The target is a bacterial GGDEF domain-containing protein.

Target sequence: MNEKKSSEDKSNVVVKLNEQIKELTKMLEERERQLSEALKTIKKIINTDPLTGIYNRKAFEKLLKKEISFAKRHNLPLSAAMIDIDHFKNINKKYGHEEGDKILKNFAKTLLKSIRQEDILARYTGDQFALIYPNTQVEFALLACDRIRQKIEKKKFRNVNLKITASFGITQLLNEDDSKTIIKRASEALYTAKRKGGNLCKIK

Starting nanobody (numbered sequentially, like the target): QVQLVESGGGLVQPGRSLRLSCAASGYAFRFYTMAWYRQAPGKQRELVASIRADGSTNYADSVKGRFTISRDNGKNTVYLQMNSLKPEDTAVYYCNVEAYDYWGQGTQVTVSS

The predicted pose of the binder on its target:
Amino acid sequence: MNEKKSSEDKSNVVVKLNEQIKELTKMLEERERQLSEALKTIKKIINTDPLTGIYNRKAFEKLLKKEISFAKRHNLPLSAAMIDIDHFKNINKKYGHEEGDKILKNFAKTLLKSIRQEDILARYTGDQFALIYPNTQVEFALLACDRIRQKIEKKKFRNVNLKITASFGITQLLNEDDSKTIIKRASEALYTAKRKGGNLCKIK
Amino acid sequence: QVQLVESGGGLVQPGRSLRLSCAASGYAFRFYTMAWYRQAPGKQRELVASIRADGSTNYADSVKGRFTISRDNGKNTVYLQMNSLKPEDTAVYYCNVEAYDYWGQGTQVTVSS
């Protein structure tokens, strides 16, 4: 009787422990799922611009370094563009920052719809955007940018029939470039486009 | 590398016509917007006409209806047909590739009695 009762008590303890193991395993799986979702959310926050939902500057600079390394390794062309909304300060002054933010959202959406899946779009600063065109010579980047420029010029932004233009500075990767030098050269071309009246694409 | 060579300038009487040519070399001409600018003495260089890769054109108001820009992609050449010339059209005319800051040497057009 005592030996049989002791054996049953050990069997009951094993059953309870197995039930506890199953419950702990279920809780662990739920925690792992929650952790995975939190990490995905953090990656979105770190890599995207909260207003426009496209890449932020930090993510763009990391992606540009990777694309430069890949292009050099494989002897492929790479083009980059810096983009500025013409007279955006005047838009904010006339319509307020809330309307300016809506225009930035619409502008970013227009850019995103106008590029290929492999192209990389980011908000670089306030009203300035950047593009990477992998495996693309500057002449084809120019065609792509000029098509976008014309689309923006013809588009009526917001309900107020607002016409907006943009300027583009475009360059192609050189053997001696790093991520800083290619962006600097695209920015110099952008400056030229703006100085010459805007609504232009310039190459340097 | 691109080079631009303008030709066809000269001295003409008011109401006459001239045709300017700009030959381009060393690049894929058909991809670029080509433009004519002019600069009169003591004035800033101004856009006269431009023609896009798709053949669409733009003109300054002062020349609209009198000047016609065209291109021949087979010859890498852009033209400016200037009709009904006026003394105020007197300037050095420059060819330009809009996307690059490349300019020709210019060709003088003088409209005088």

Every structure and binding outcome described here is a computational prediction, not a measurement.

What does Y100L do to the nanobody, whose CDR3 residue Y100 rests against I203 on a target strand?

Prediction: The variant ranks higher than the start and becomes the incumbent, the design that later substitutions build on. L100 keeps the I203 contact, while binder Y32 now reaches I203 and binder R52 meets target Q150. A smaller aliphatic side chain may let the neighbouring loops settle closer.

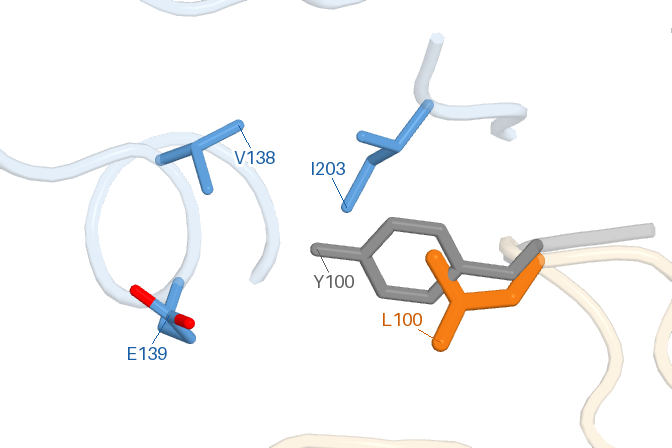
Y100L near target V138, E139 and I203, with the old side chain gray, the new one orange and target residues blue. In every panel, a dashed line is a polar contact in that particular model; the description keeps to bonds found in a majority of the models.

How does R52D + A53F fare in CDR2, where R52 lies against target Q150, near the similarly charged R149, and A53 grazes target L143?

Prediction: Computed affinity falls sharply, and no reliable pose emerges. Aspartate might seem a natural partner for R149, but either its short, charged side chain or the bulky phenylalanine could be a poor fit.

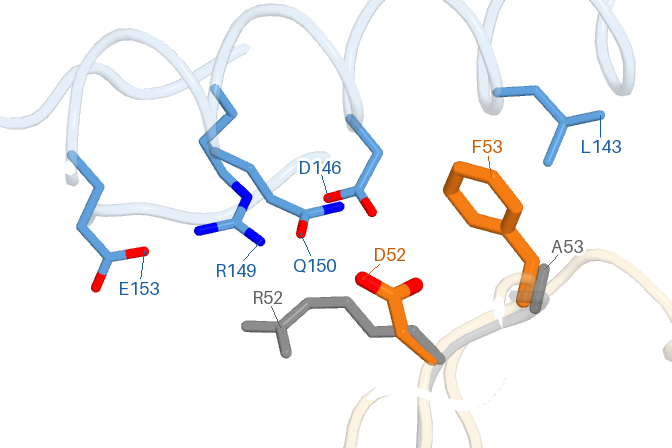
R52D + A53F laid onto the incumbent's pose, near target L143, D146, R149 and Q150.

What about R52G + D101S, which removes the arginine beside target Q150 and the CDR3 aspartate that pairs with target K196 and K202?

Prediction: This variant ranks far lower and cannot be placed with confidence. Losing the salt bridges is a plausible cost, though glycine could also loosen CDR2.

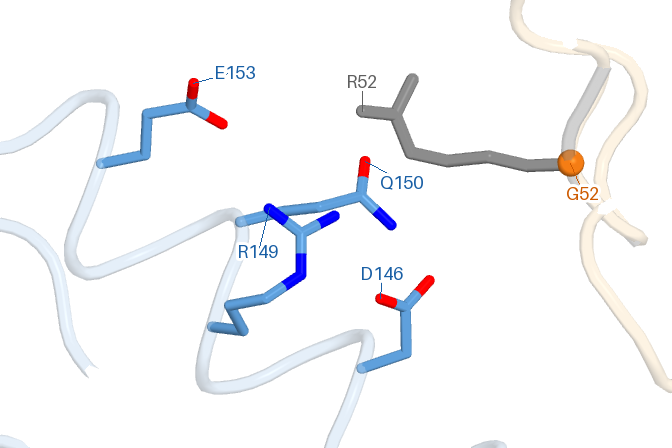
R52G laid onto the incumbent's pose, near target D146, R149, Q150 and E153.

Next, T33S + R52Q: what happens when CDR1's T33, in light contact with target D146, changes along with the arginine near target R149 and Q150?

Prediction: The nanobody is predicted to bind much more weakly. Q52 lies against Q150 and hydrogen-bonds to it, but S33 has no stable contact and binder E98 loses its packing on target L200. The new hydrogen bond evidently does not ensure a gain, and the contacts do not show which substitution is responsible.

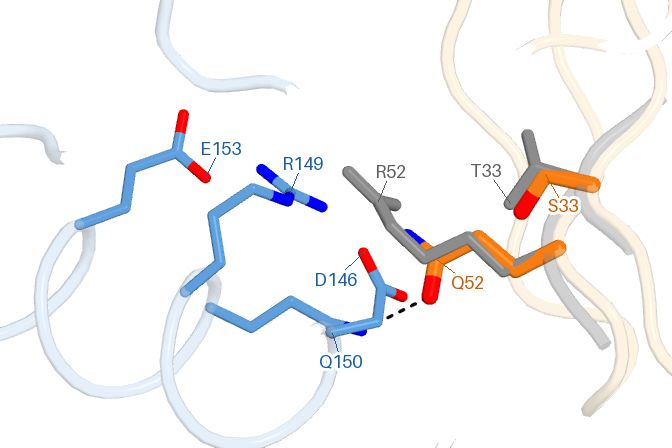
T33S + R52Q near target D146, R149, Q150 and E153.

CDR1's F31 sits on E139, F140 and L143 of a target helix, and R52 on target Q150. What follows from F31L + R52F?

Prediction: Modelled affinity drops steeply, with no dependable pose. Leucine may cover the helix less well than a ring, and phenylalanine may suit the polar surroundings of Q150 poorly.

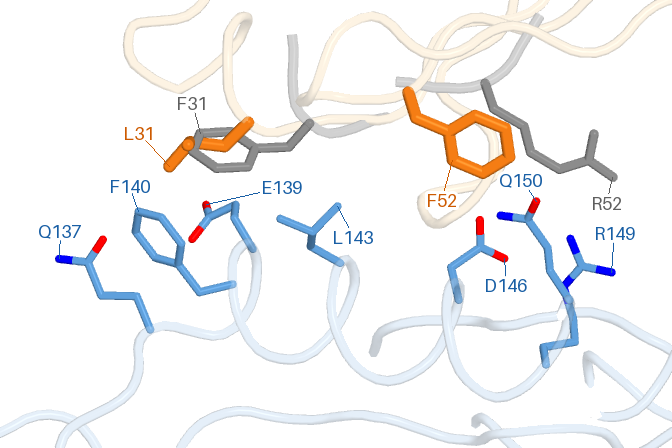
F31L + R52F near target E139, F140, L143, R149 and Q150.

In CDR3, A99 touches target L142 and I203 and shares a backbone hydrogen bond with I203, which L100 also contacts. What does A99T + L100M bring?

Prediction: It ranks far below the incumbent, and its placement is uncertain. A branched threonine could crowd the close backbone pairing, although methionine's part cannot be separated out.

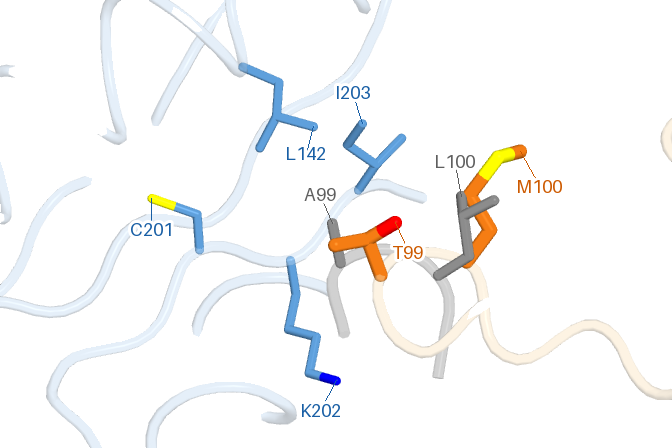
A99T + L100M near target L142, C201, K202 and I203.

What if F31L + L100F swaps the phenylalanine on target E139, F140 and L143 with the leucine on target I203?

Prediction: Much weaker binding is expected, and no convincing pose is found. Both positions stay hydrophobic, so shape probably matters at one or both.

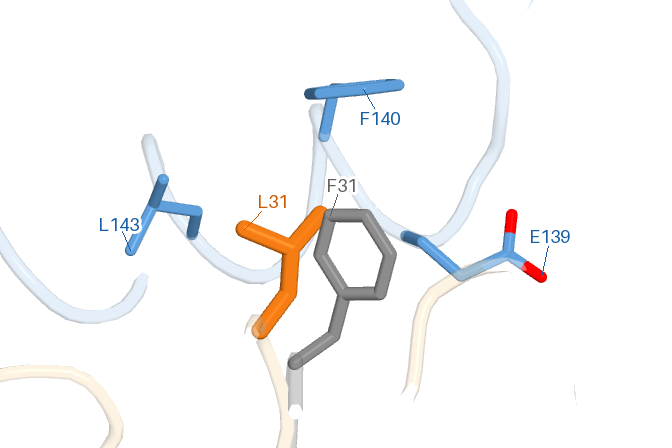
F31L near target E139, F140 and L143.

What does F31A do alone, trimming the ring that meets target E139, F140 and L143 to a methyl group?

Prediction: The variant ranks far lower. A31 still touches E139 and L143 but misses F140, and the contacts of binder Y32 with target I203 and binder R52 with target Q150 disappear. This single substitution suggests that the ring both packs against F140 and steadies the wider interface.

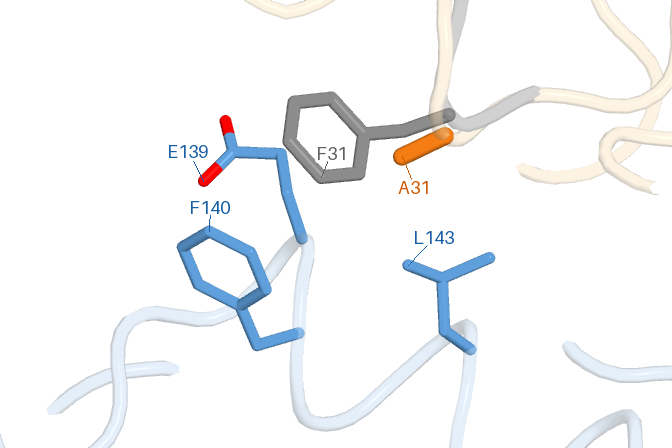
F31A near target E139, F140 and L143.

How does F31K + A99E fare, placing charges where F31 meets target E139, F140 and L143 and where A99 meets target L142 and I203?

Prediction: Predicted affinity falls a long way, leaving no trustworthy pose. Lysine could in principle pair with E139, but both charges would face largely hydrophobic patches, where shedding water is probably costly.

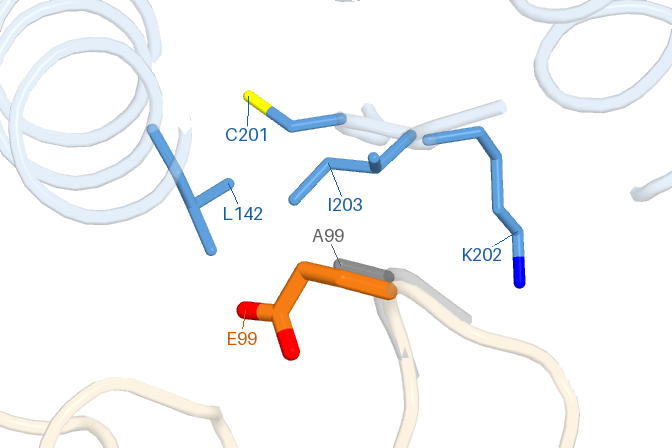
A99E near target L142, C201, K202 and I203.

And F31R + T33N, replacing the same ring on the target helix and the threonine that brushes target D146?

Prediction: The pair is predicted to bind far more weakly, with its position unresolved. Arginine may be a poor substitute for the ring against F140, while asparagine's contribution is unknown.

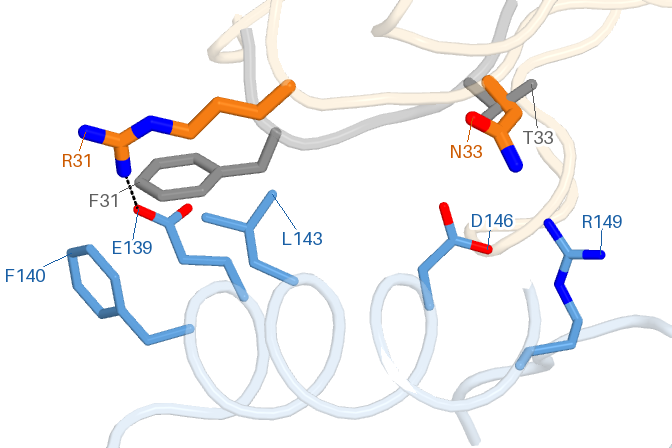
F31R + T33N near target E139, F140, L143, D146 and R149.

CDR2's S56 only skims target Q150. What is the effect of S56L?

Prediction: It ranks much lower and yields no reliable pose. So light a contact does not explain so large a change, though leucine may be ill suited to this polar edge.

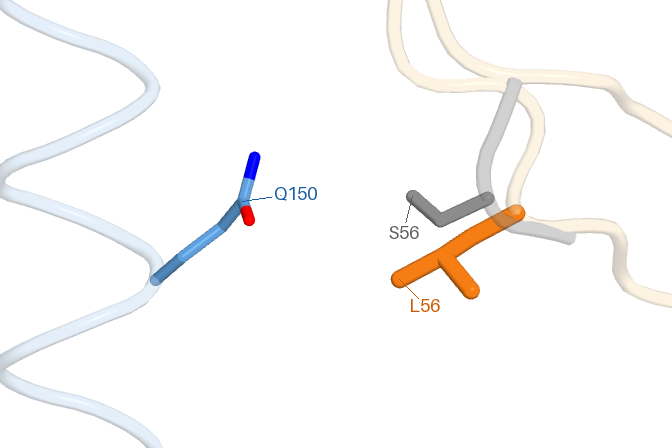
S56L near target Q150.

What comes of R52S + D54I in CDR2, where R52 neighbours target R149 and Q150 and D54 has no lasting target contact?

Prediction: Computed affinity falls, though less severely than in the preceding variants. S52 only brushes target D146 and Q150, and I54 finds no steady partner. Serine removes the nearby like charge but may be too small to maintain the packing.

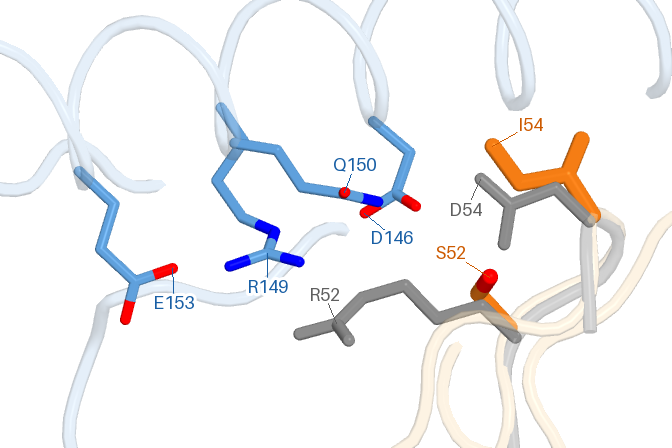
R52S + D54I near target D146, R149, Q150 and E153.

CDR1's A28 lightly touches target E139, as S56 does target Q150. How does A28R + S56N compare?

Prediction: The variant is predicted to bind more tightly and becomes the incumbent. R28 lies along E139, forms a salt bridge with it and hydrogen-bonds to Q137 in a target loop, whereas N56 has no steady contact. The long, positive arginine is the likelier source of the gain, although neither substitution is tried alone.

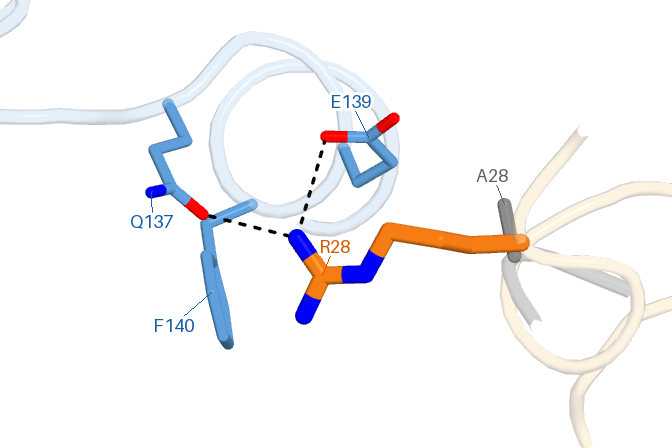
A28R near target Q137, E139 and F140.

CDR1's Y27 has no stable target contact, while R52, still near target R149, now hydrogen-bonds to target Q150 as well as resting on it. What does Y27V + R52T do?

Prediction: Predicted affinity rises, making this the new incumbent. T52 keeps the packing on Q150, binder D54 gains a salt bridge to target R147, and binder N56 hydrogen-bonds to Q150. Binder Y32 loses target I203, and V27 makes no steady contact. Compact, neutral threonine may let CDR2 approach the helix, but V27 could contribute indirectly, and the other paired replacements of R52 all ranked lower, so removing its charge is not sufficient.

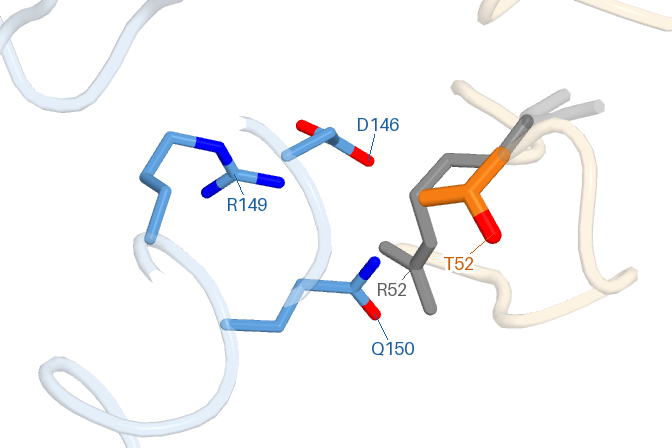
R52T near target D146, R149 and Q150.

What happens with D54K, which reverses the charge of the CDR2 residue paired with target R147?

Prediction: The variant ranks far lower. K54 puts a positive charge beside R147, so an attraction probably becomes a repulsion.

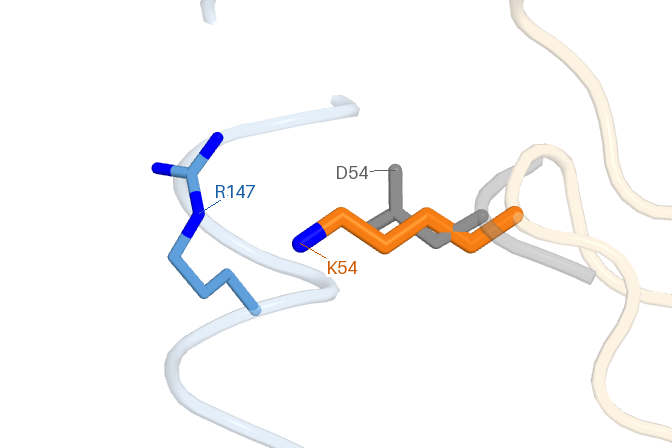
D54K near target R147.

The best design overall carries Y27V + A28R + R52T + S56N + Y100L. It ranks far higher than the start, and its interface is predicted with confidence.

Final sequence: QVQLVESGGGLVQPGRSLRLSCAASGVRFRFYTMAWYRQAPGKQRELVASITADGNTNYADSVKGRFTISRDNGKNTVYLQMNSLKPEDTAVYYCNVEALDYWGQGTQVTVSS

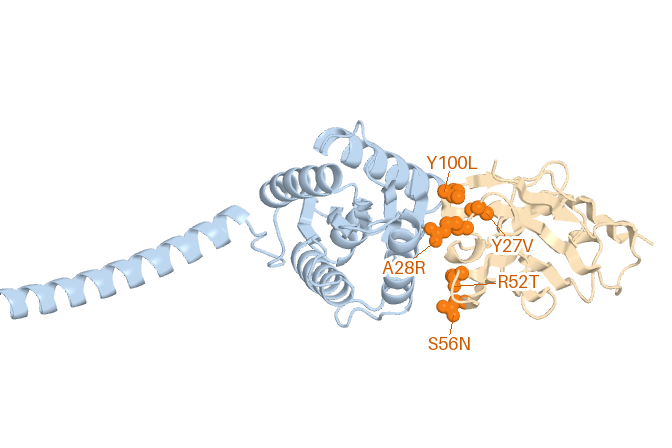
The final complex, with the target pale blue, the binder pale orange and side chains that differ from the start as orange spheres.

What does this target want from a binder?

The predictions favor phenylalanine at binder position 31 against target E139, F140 and L143, flanked by Y32 on target E139 and L142 and by a long, positive R28 reaching target Q137 and E139. Along the target strand, they favor a small A99 pairing its backbone with I203, and leucine over tyrosine at binder position 100. Binder E98 packs against target L200 and hydrogen-bonds to the K202 backbone, while acidic D101 pairs with target K196 and K202. In CDR2, they favor compact polar side chains, T52 and N56, at target Q150, and an acidic D54 facing target R147.

The clearest things to avoid, each seen in isolation, are alanine at binder position 31, leucine at 56 and lysine at 54. Other replacements of F31, larger residues at 99 and loss of D101 also rank far lower, but only in combinations, so those warnings are less certain.